The starting design is a 73-residue minibinder directed at a DUF600 family protein from unclassified Agarivorans; the target sequence may be one domain of that protein.

Target: MDQNSVELLQKIFEIIDSDLSSKGFDYLRFEYSCLRWDGLGMKECSLTFHDDEGLHEDCSIEDHKIHFLFDDLHREMKDRGEDWKSCFIIFEQGKVKTRFGYEENPPPW

Starting design: QPSKKLAVAFSKSASRELAERLAEEAIAALEEAEARGESEEEFSRRLDEIVRRFEAEDPGGPRRFHVSVRPAQ

In silico complex, binder last:
């Protein structure tokens, strides 16, 4: 993965971490999903995280700049032949992993 | 050449029908704003009004629709 994409992913992680920390959560694990539909320029975004209180699903991120960072990440990767349709950022055991899916997402209905 | 970029996102719990309608309206508003030469600030205010209207139709609680604008560069 190129340096620009790595920097964009680092900024995305920092937004997620900052949002959870500002809300007082000491998370053990999170998964952030970004599903794209290019026809209308739409994204479905969802945060799920786990802390000592349990599982928290479909949480929102207050800093909406995260959506432009995903758009920039997609453009950088698409320019290199990697036209992903889904992206998952997973924090677990102190490590961040990123996974990309290239199959079209089901229609939002 | 467009001067503005739009980002439209919605949460997993959002109404899919409302999200699609919002995206269509936001894109149409962007096209109109580009044609009129609206400033980013003027367009942002129009976007906020659009989002408020759609969020009022979705009774699910916390904000579910995110529409943002930035300069194209």
């Amino acid at each position: 993965m190129d340096q620009n994409s790595v920097e964009l992913l680092q900024k995305i992680f920092e937004i997620i971490d900052s949002d959870l920390s500002s809300k007082g959560f000491d998370y053990l694990r999170f998964e952030y999903s970004c599903l794209r539909w290019d026809g209308l320029g739409m994204k479905e975004c969802s945060l799920t995280f786990h802390d000592d209180e349990g599982l928290h699903e479909d949480c929102s991120i207050e800093d909406h700049k995260i959506h432009f960072l995903f758009d920039d990440l997609h453009r950088e990767m698409k320019d290199r032949g990697e036209d992903w349709k889904s992206c998952f950022i997973i924090f677990e055991q102190g490590k961040v992993k990123t996974r990309f899916g290239y199959e079209e997402n089901p229609p939002p209905w | 050449q467009p001067s503005k970029k739009l980002a439209v996102a919605f949460s997993k719990s959002a109404s899919r029908e409302l999200a699609e309608r919002l995206a269509e309206e936001a894109i149409a508003a962007l096209e109109e704003a580009e044609a009129r030469g609206e400033s980013e600030e003027e367009f942002s205010r129009r976007l906020d009004e659009i989002v408020r209207r759609f969020e009022a139709e979705d009774p699910g609680g916390p904000r579910r629709f995110h529409v943002s604008v930035r300069p194209a560069q």

All structures and effects on binding described here come from computation, not from measurement.

The binder's first strand lies along a target strand, with binder V8 and F10 making backbone hydrogen bonds to target K43 and C45. The F10 ring rests against target W37, M42, K43 and E44. In the following loop, binder K12 and S13 hydrogen-bond to target D58. From the first helix, binder R16 forms a salt bridge with target E44 and reaches P108 and W109, while binder E20 and A23 cover target L40, W109 and M42. On the other side, binder A7, A9, H66, S68 and R70 meet the target helix bearing H64, H67 and F68. Binder R70 pairs with target D72, and both it and binder K5 lie near the like charge of target R75.

Each candidate is built on and compared with the reference, the best design so far, which is initially the starting design.

Candidate 1, K12L+E17D, appears in prediction to hurt binding severely. In the reference, loop residue K12 lies against target E44 and S46 and bonds through its backbone to D58, whereas helix residue E17 has no lasting target contact. The candidate cannot be placed reliably on the target. Removing a positive charge beside two acidic residues is a plausible cause, although the two edits are not separated.

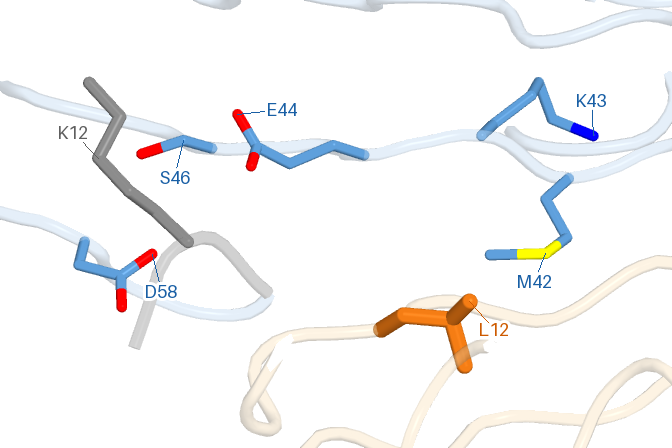
K12L, laid onto the earlier design's pose, near target E44, S46 and D58, with the old side chain gray, the new one orange and target residues blue. Each close-up shows one of several predicted models, with close polar atoms joined by dashes; the text follows the consensus of the predictions, so the two can differ.

Candidate 2, V8H, is evaluated for binding, and the computed verdict is strongly unfavorable. V8 supplies a backbone hydrogen bond to target K43, and with histidine there no dependable pose emerges. Valine is branched at its β-carbon and favors strands, so a polar ring may support the pairing less well.

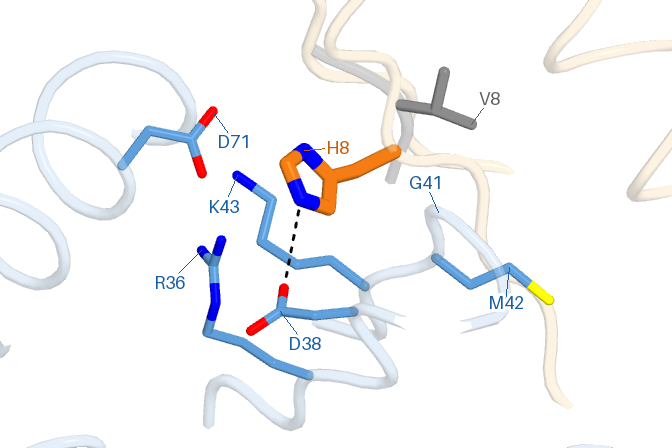
V8H with target G41, M42 and K43 among the surrounding residues.

Swapping in F10L, candidate 3, is predicted to leave a much weaker binder. F10 both pairs with the target strand and spreads its ring across target W37, M42, K43 and E44. The leucine variant has no well-defined placement, which suggests that a smaller aliphatic group covers this surface inadequately.

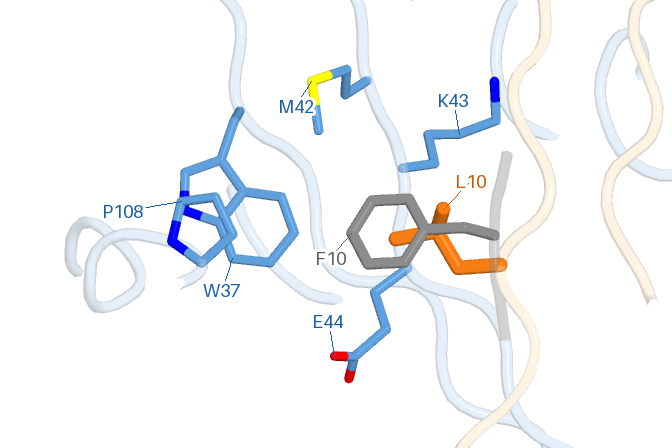
F10L, laid onto the earlier design's pose, beside target W37, M42, K43 and E44.

For candidate 4, L6F, predicted affinity is sharply down. L6, in the first strand, only grazes target F68 and D71, yet phenylalanine leaves the binding mode uncertain. Those faint contacts do not explain the loss; the ring may instead disturb the binder's own packing.

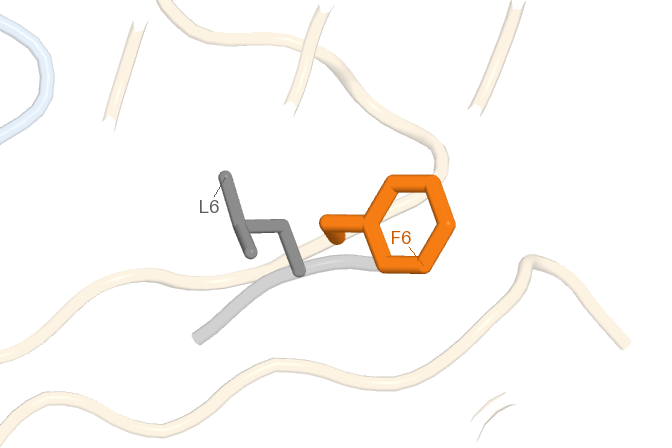
L6F, with no target residue close enough to be drawn.

For candidate 5, F10L+I27G, binding is expected to fall. L10 keeps the backbone bonds to target K43 and C45 and still touches M42 and E44, but loses the ring's packing against W37 and K43. Glycine removes the light contact of helix residue I27 with target L40. The lost packing fits a need for a ring at position 10, but the contacts do not show why the pair fares less badly than F10L alone.

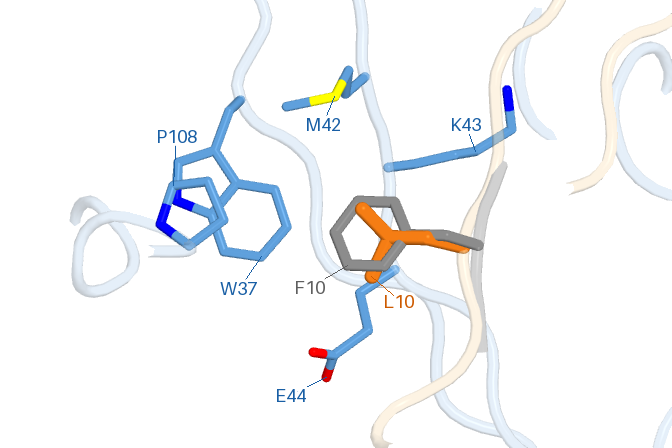
F10L, within the double edit, among target W37, M42, K43 and E44.

If candidate 6, F10P, is tested, it should come out far behind the reference. No reliable pose is found. Proline lacks both the aromatic ring and the backbone NH used in strand pairing, so it probably undermines the packing of F10 and its bonding to the target strand together.

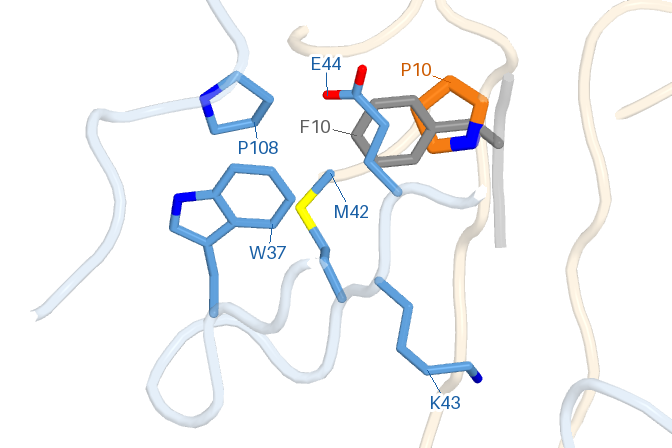
F10P next to target W37, M42, K43 and E44.

Candidate 7, V8I+I27H, appears in prediction to help binding. I8 retains the backbone bond to target K43 and adds packing against M42, as suits a slightly larger, still β-branched side chain beside methionine. Where I27 only brushed target L40, H27 rests against G41 and hydrogen-bonds to its backbone, which glycine leaves accessible. Either edit or both may account for the gain. The pair is carried forward as the new reference.

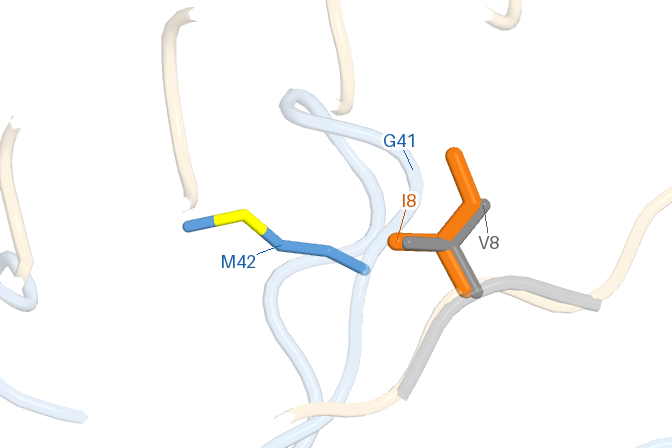
V8I beside target G41 and M42.

Candidate 8, A7G+E17I, receives a strongly unfavorable computed verdict. The A7 methyl group sits against target F68, a contact that nearly vanishes with glycine. I17 loses the marginal contact that E17 has with target W109 in this reference, and binder A9 gains packing on target K43. Glycine may cost both a nonpolar contact and strand rigidity, but its share of the loss is not isolated.

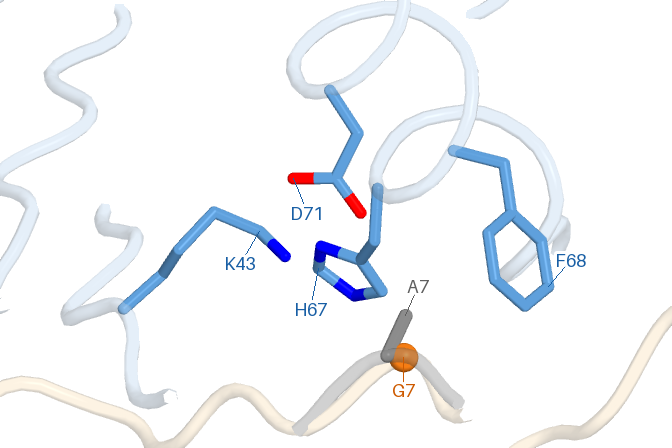
A7G near target K43, H67, F68 and D71.

Swapping in L6Y, candidate 9, is expected to give a far weaker binder. The slight contacts of L6 with target F68 and D71 give way to an unresolved pose. Both aromatic replacements now behave alike, suggesting that position 6 has little room for a ring, with or without a hydroxyl.

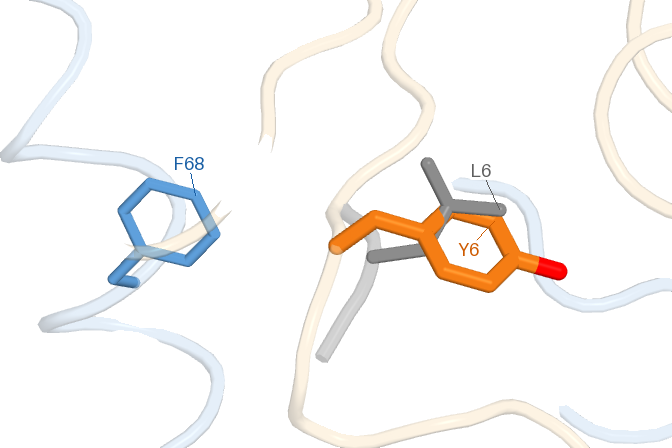
L6Y with target F68.

For candidate 10, A19P, predicted affinity drops steeply. P19 packs against target M42, which A19 scarcely reaches, but the binder shifts and its R16 loses the salt bridge to target E44. Proline interrupts helical hydrogen bonding, so distortion of the first helix probably outweighs the added contact.

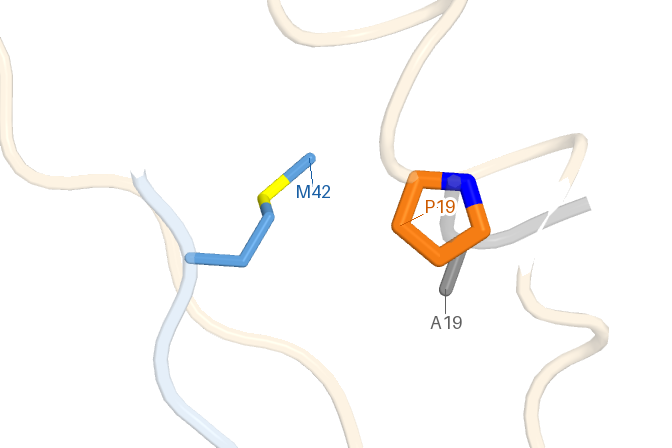
A19P beside target M42.

For candidate 11, K12Q, binding is expected to fall a long way. The contacts of K12 with target E44, S46 and D58 are replaced by no trustworthy arrangement. Glutamine is fairly long and polar but uncharged, so this single edit suggests that polarity alone is insufficient at this acidic patch.

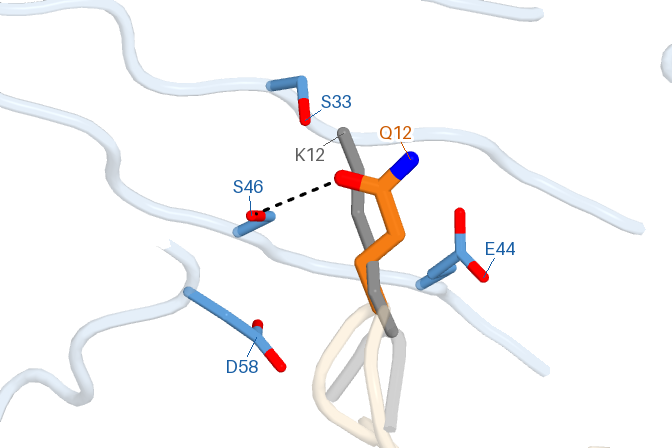
K12Q near target S33, E44, S46 and D58.

If candidate 12, K12H, is tested, it should trail the reference by a wide margin. H12 hydrogen-bonds to target E44 and pairs with the C45 backbone, giving up the packing on E44 and S46 and the backbone bond to D58. Binder I8, A9 and S13 gain contacts with target G41, K43 and D58, respectively, but binder A7 comes off target F68 and binder F10 off W37. A shorter, mostly neutral side chain seems a poor substitute for lysine, despite the new bonds.

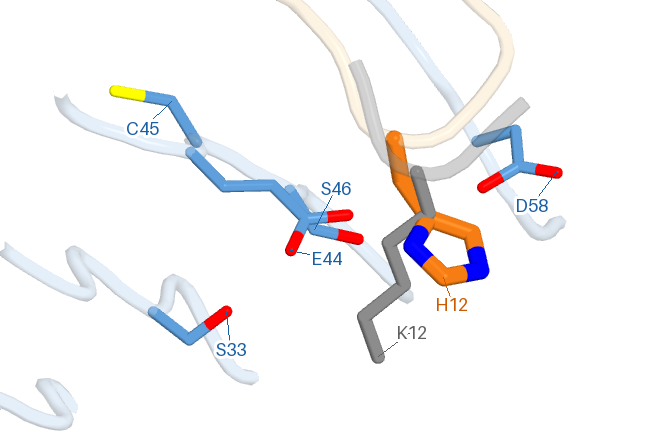
K12H among target E44, C45, S46 and D58.

Candidate 13, A7S, appears in prediction to hurt binding greatly. Serine trades the packing on target F68 for hydrogen bonds to K43 and D71. Binder I8 also gains a backbone bond to target G41, and binder Q73 meets R75. A hydroxyl must shed water to enter an interface, and these bonds may not repay that cost. Like the glycine variant, this points to the value of a methyl group against F68.

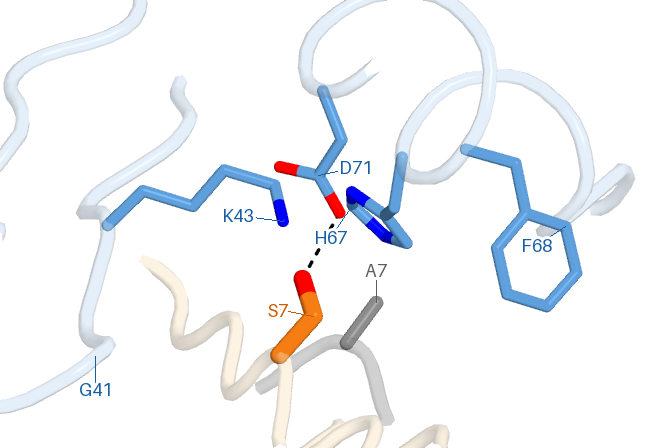
A7S near target K43, H67, F68 and D71.

Candidate 14, F10Y+E20K, is computed to be unfavorable for binding. Y10 keeps the packing and backbone bonds of F10 and adds a hydrogen bond to target E44. K20 touches target L40 and W109 just as E20 does, while binder R16 loses contact with W109. That loss, a partly buried hydroxyl or the charge reversal near R16 could contribute; the contacts do not decide among them.

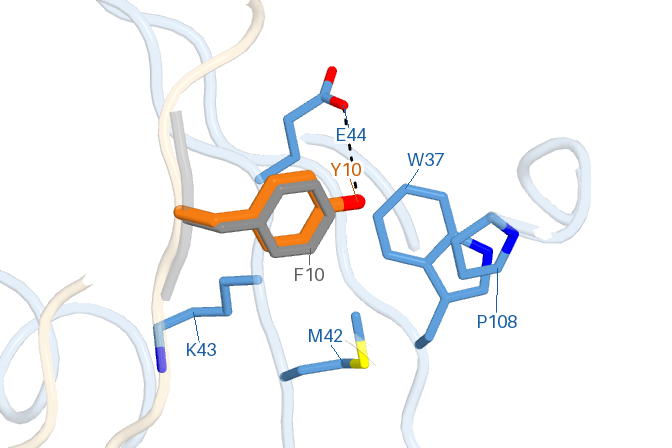
F10Y against target W37, M42, K43 and E44.

Swapping in R16E+R70E, candidate 15, is predicted to weaken binding greatly. E16 still lies against target P108 and W109 but loses the salt bridge to E44. In the second strand, E70 gives up both the packing on target F68 and the salt bridge to D72, and sits near the like charge of D71. Binder I8, F10 and K12 gain contacts elsewhere, but A7 leaves target F68 and K12 loses its bond to D58. Putting acids where arginines paired with target acids is the likely cause, though neither edit can be blamed alone.

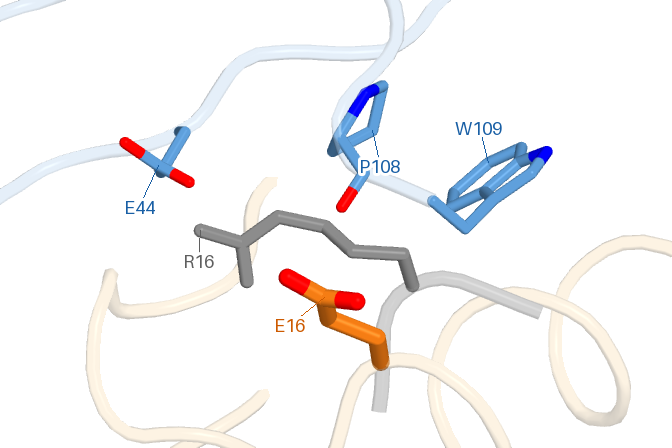
R16E near target E44, P108 and W109.

For candidate 16, A9Q, predicted affinity is far lower. Q9 keeps the contact of A9 with target H67 and adds one with K43. The contacts offer no clear explanation; a long polar side chain may fit poorly between the target's strand and helix.

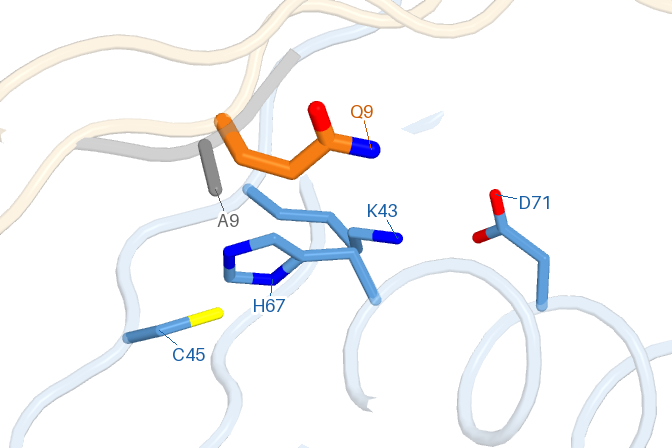
A9Q among target K43, C45, H67 and D71.

For candidate 17, K5E, binding is expected to rise. In the reference, K5 makes only a glancing contact with target F68. E5 packs against that ring and forms a salt bridge with target R75. These gains apparently outweigh its proximity to acidic target D71 and D72, the approach of binder R70 to R75, and the loss of binder R16's contact with W109. K5E is carried forward into the new reference.

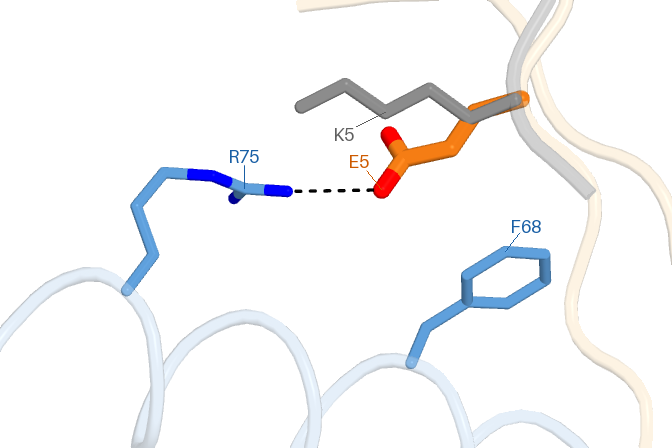
K5E with target F68 and R75.

If candidate 18, S11P+K12R, is tested, it should come out about level with the reference. P11, like S11, only skims target E44, C45 and D58. R12 keeps the E44 packing and the backbone bond to D58, and adds a salt bridge to E44 and contact with S46. Binder H66 gains a hydrogen bond and packing with target H67, while binder E5 moves away from target F68 and D71. The result fits a preference for a long positive side chain at position 12, although the two edits could offset each other. Neither is retained.

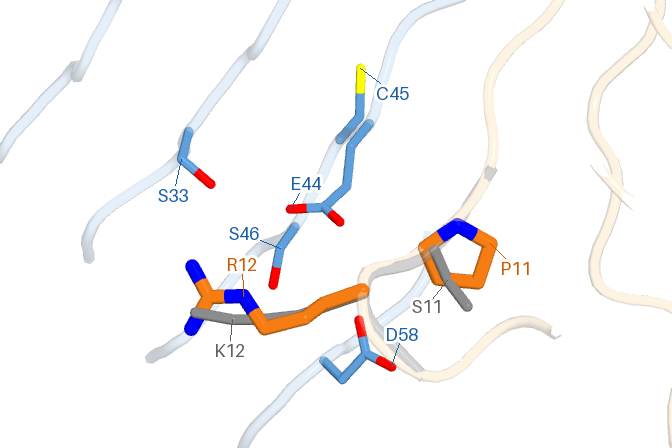
K12R and S11P near target E44, C45, S46 and D58.

The best design overall is candidate 17, which carries K5E+V8I+I27H. Its interface is modelled with confidence, and it is predicted to bind far better than the starting design.

Final design: QPSKELAIAFSKSASRELAERLAEEAHAALEEAEARGESEEEFSRRLDEIVRRFEAEDPGGPRRFHVSVRPAQ

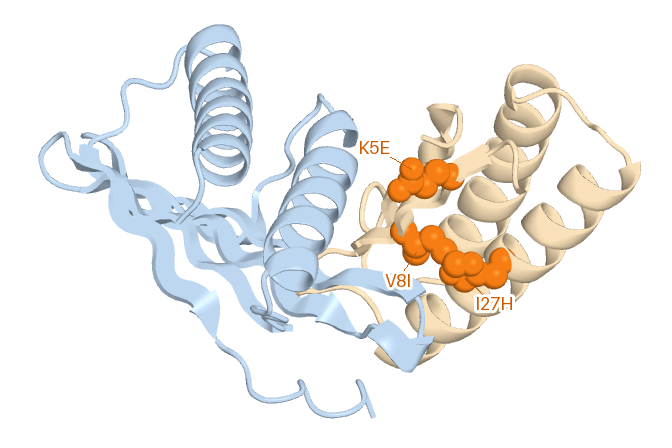
The final complex, with the target pale blue, the binder pale orange and the side chains that differ from the start as orange spheres.

For this target, the predictions favor a binder strand that pairs with target K43 and C45 through positions 8 and 10. They favor phenylalanine at 10 against target W37 and M42, a β-branched nonpolar residue at 8, and alanines at 7 and 9 facing target F68 and H67. Isoleucine at 8 and histidine at 27, which bonds to the target G41 backbone, are supported as a pair.

The preferred charges are local: a long basic side chain at binder position 12 near target E44 and D58, arginines at 16 and 70 for target E44 and D72, and glutamate at 5 for target R75. The predictions disfavor aromatic rings at 6, histidine at 8, leucine at 10, uncharged replacements at 12, polar replacements at 7 or 9, proline at 10 or 19, and reversal of both arginines. Added contacts often accompany weaker predicted binding here, particularly when they displace existing packing or salt bridges.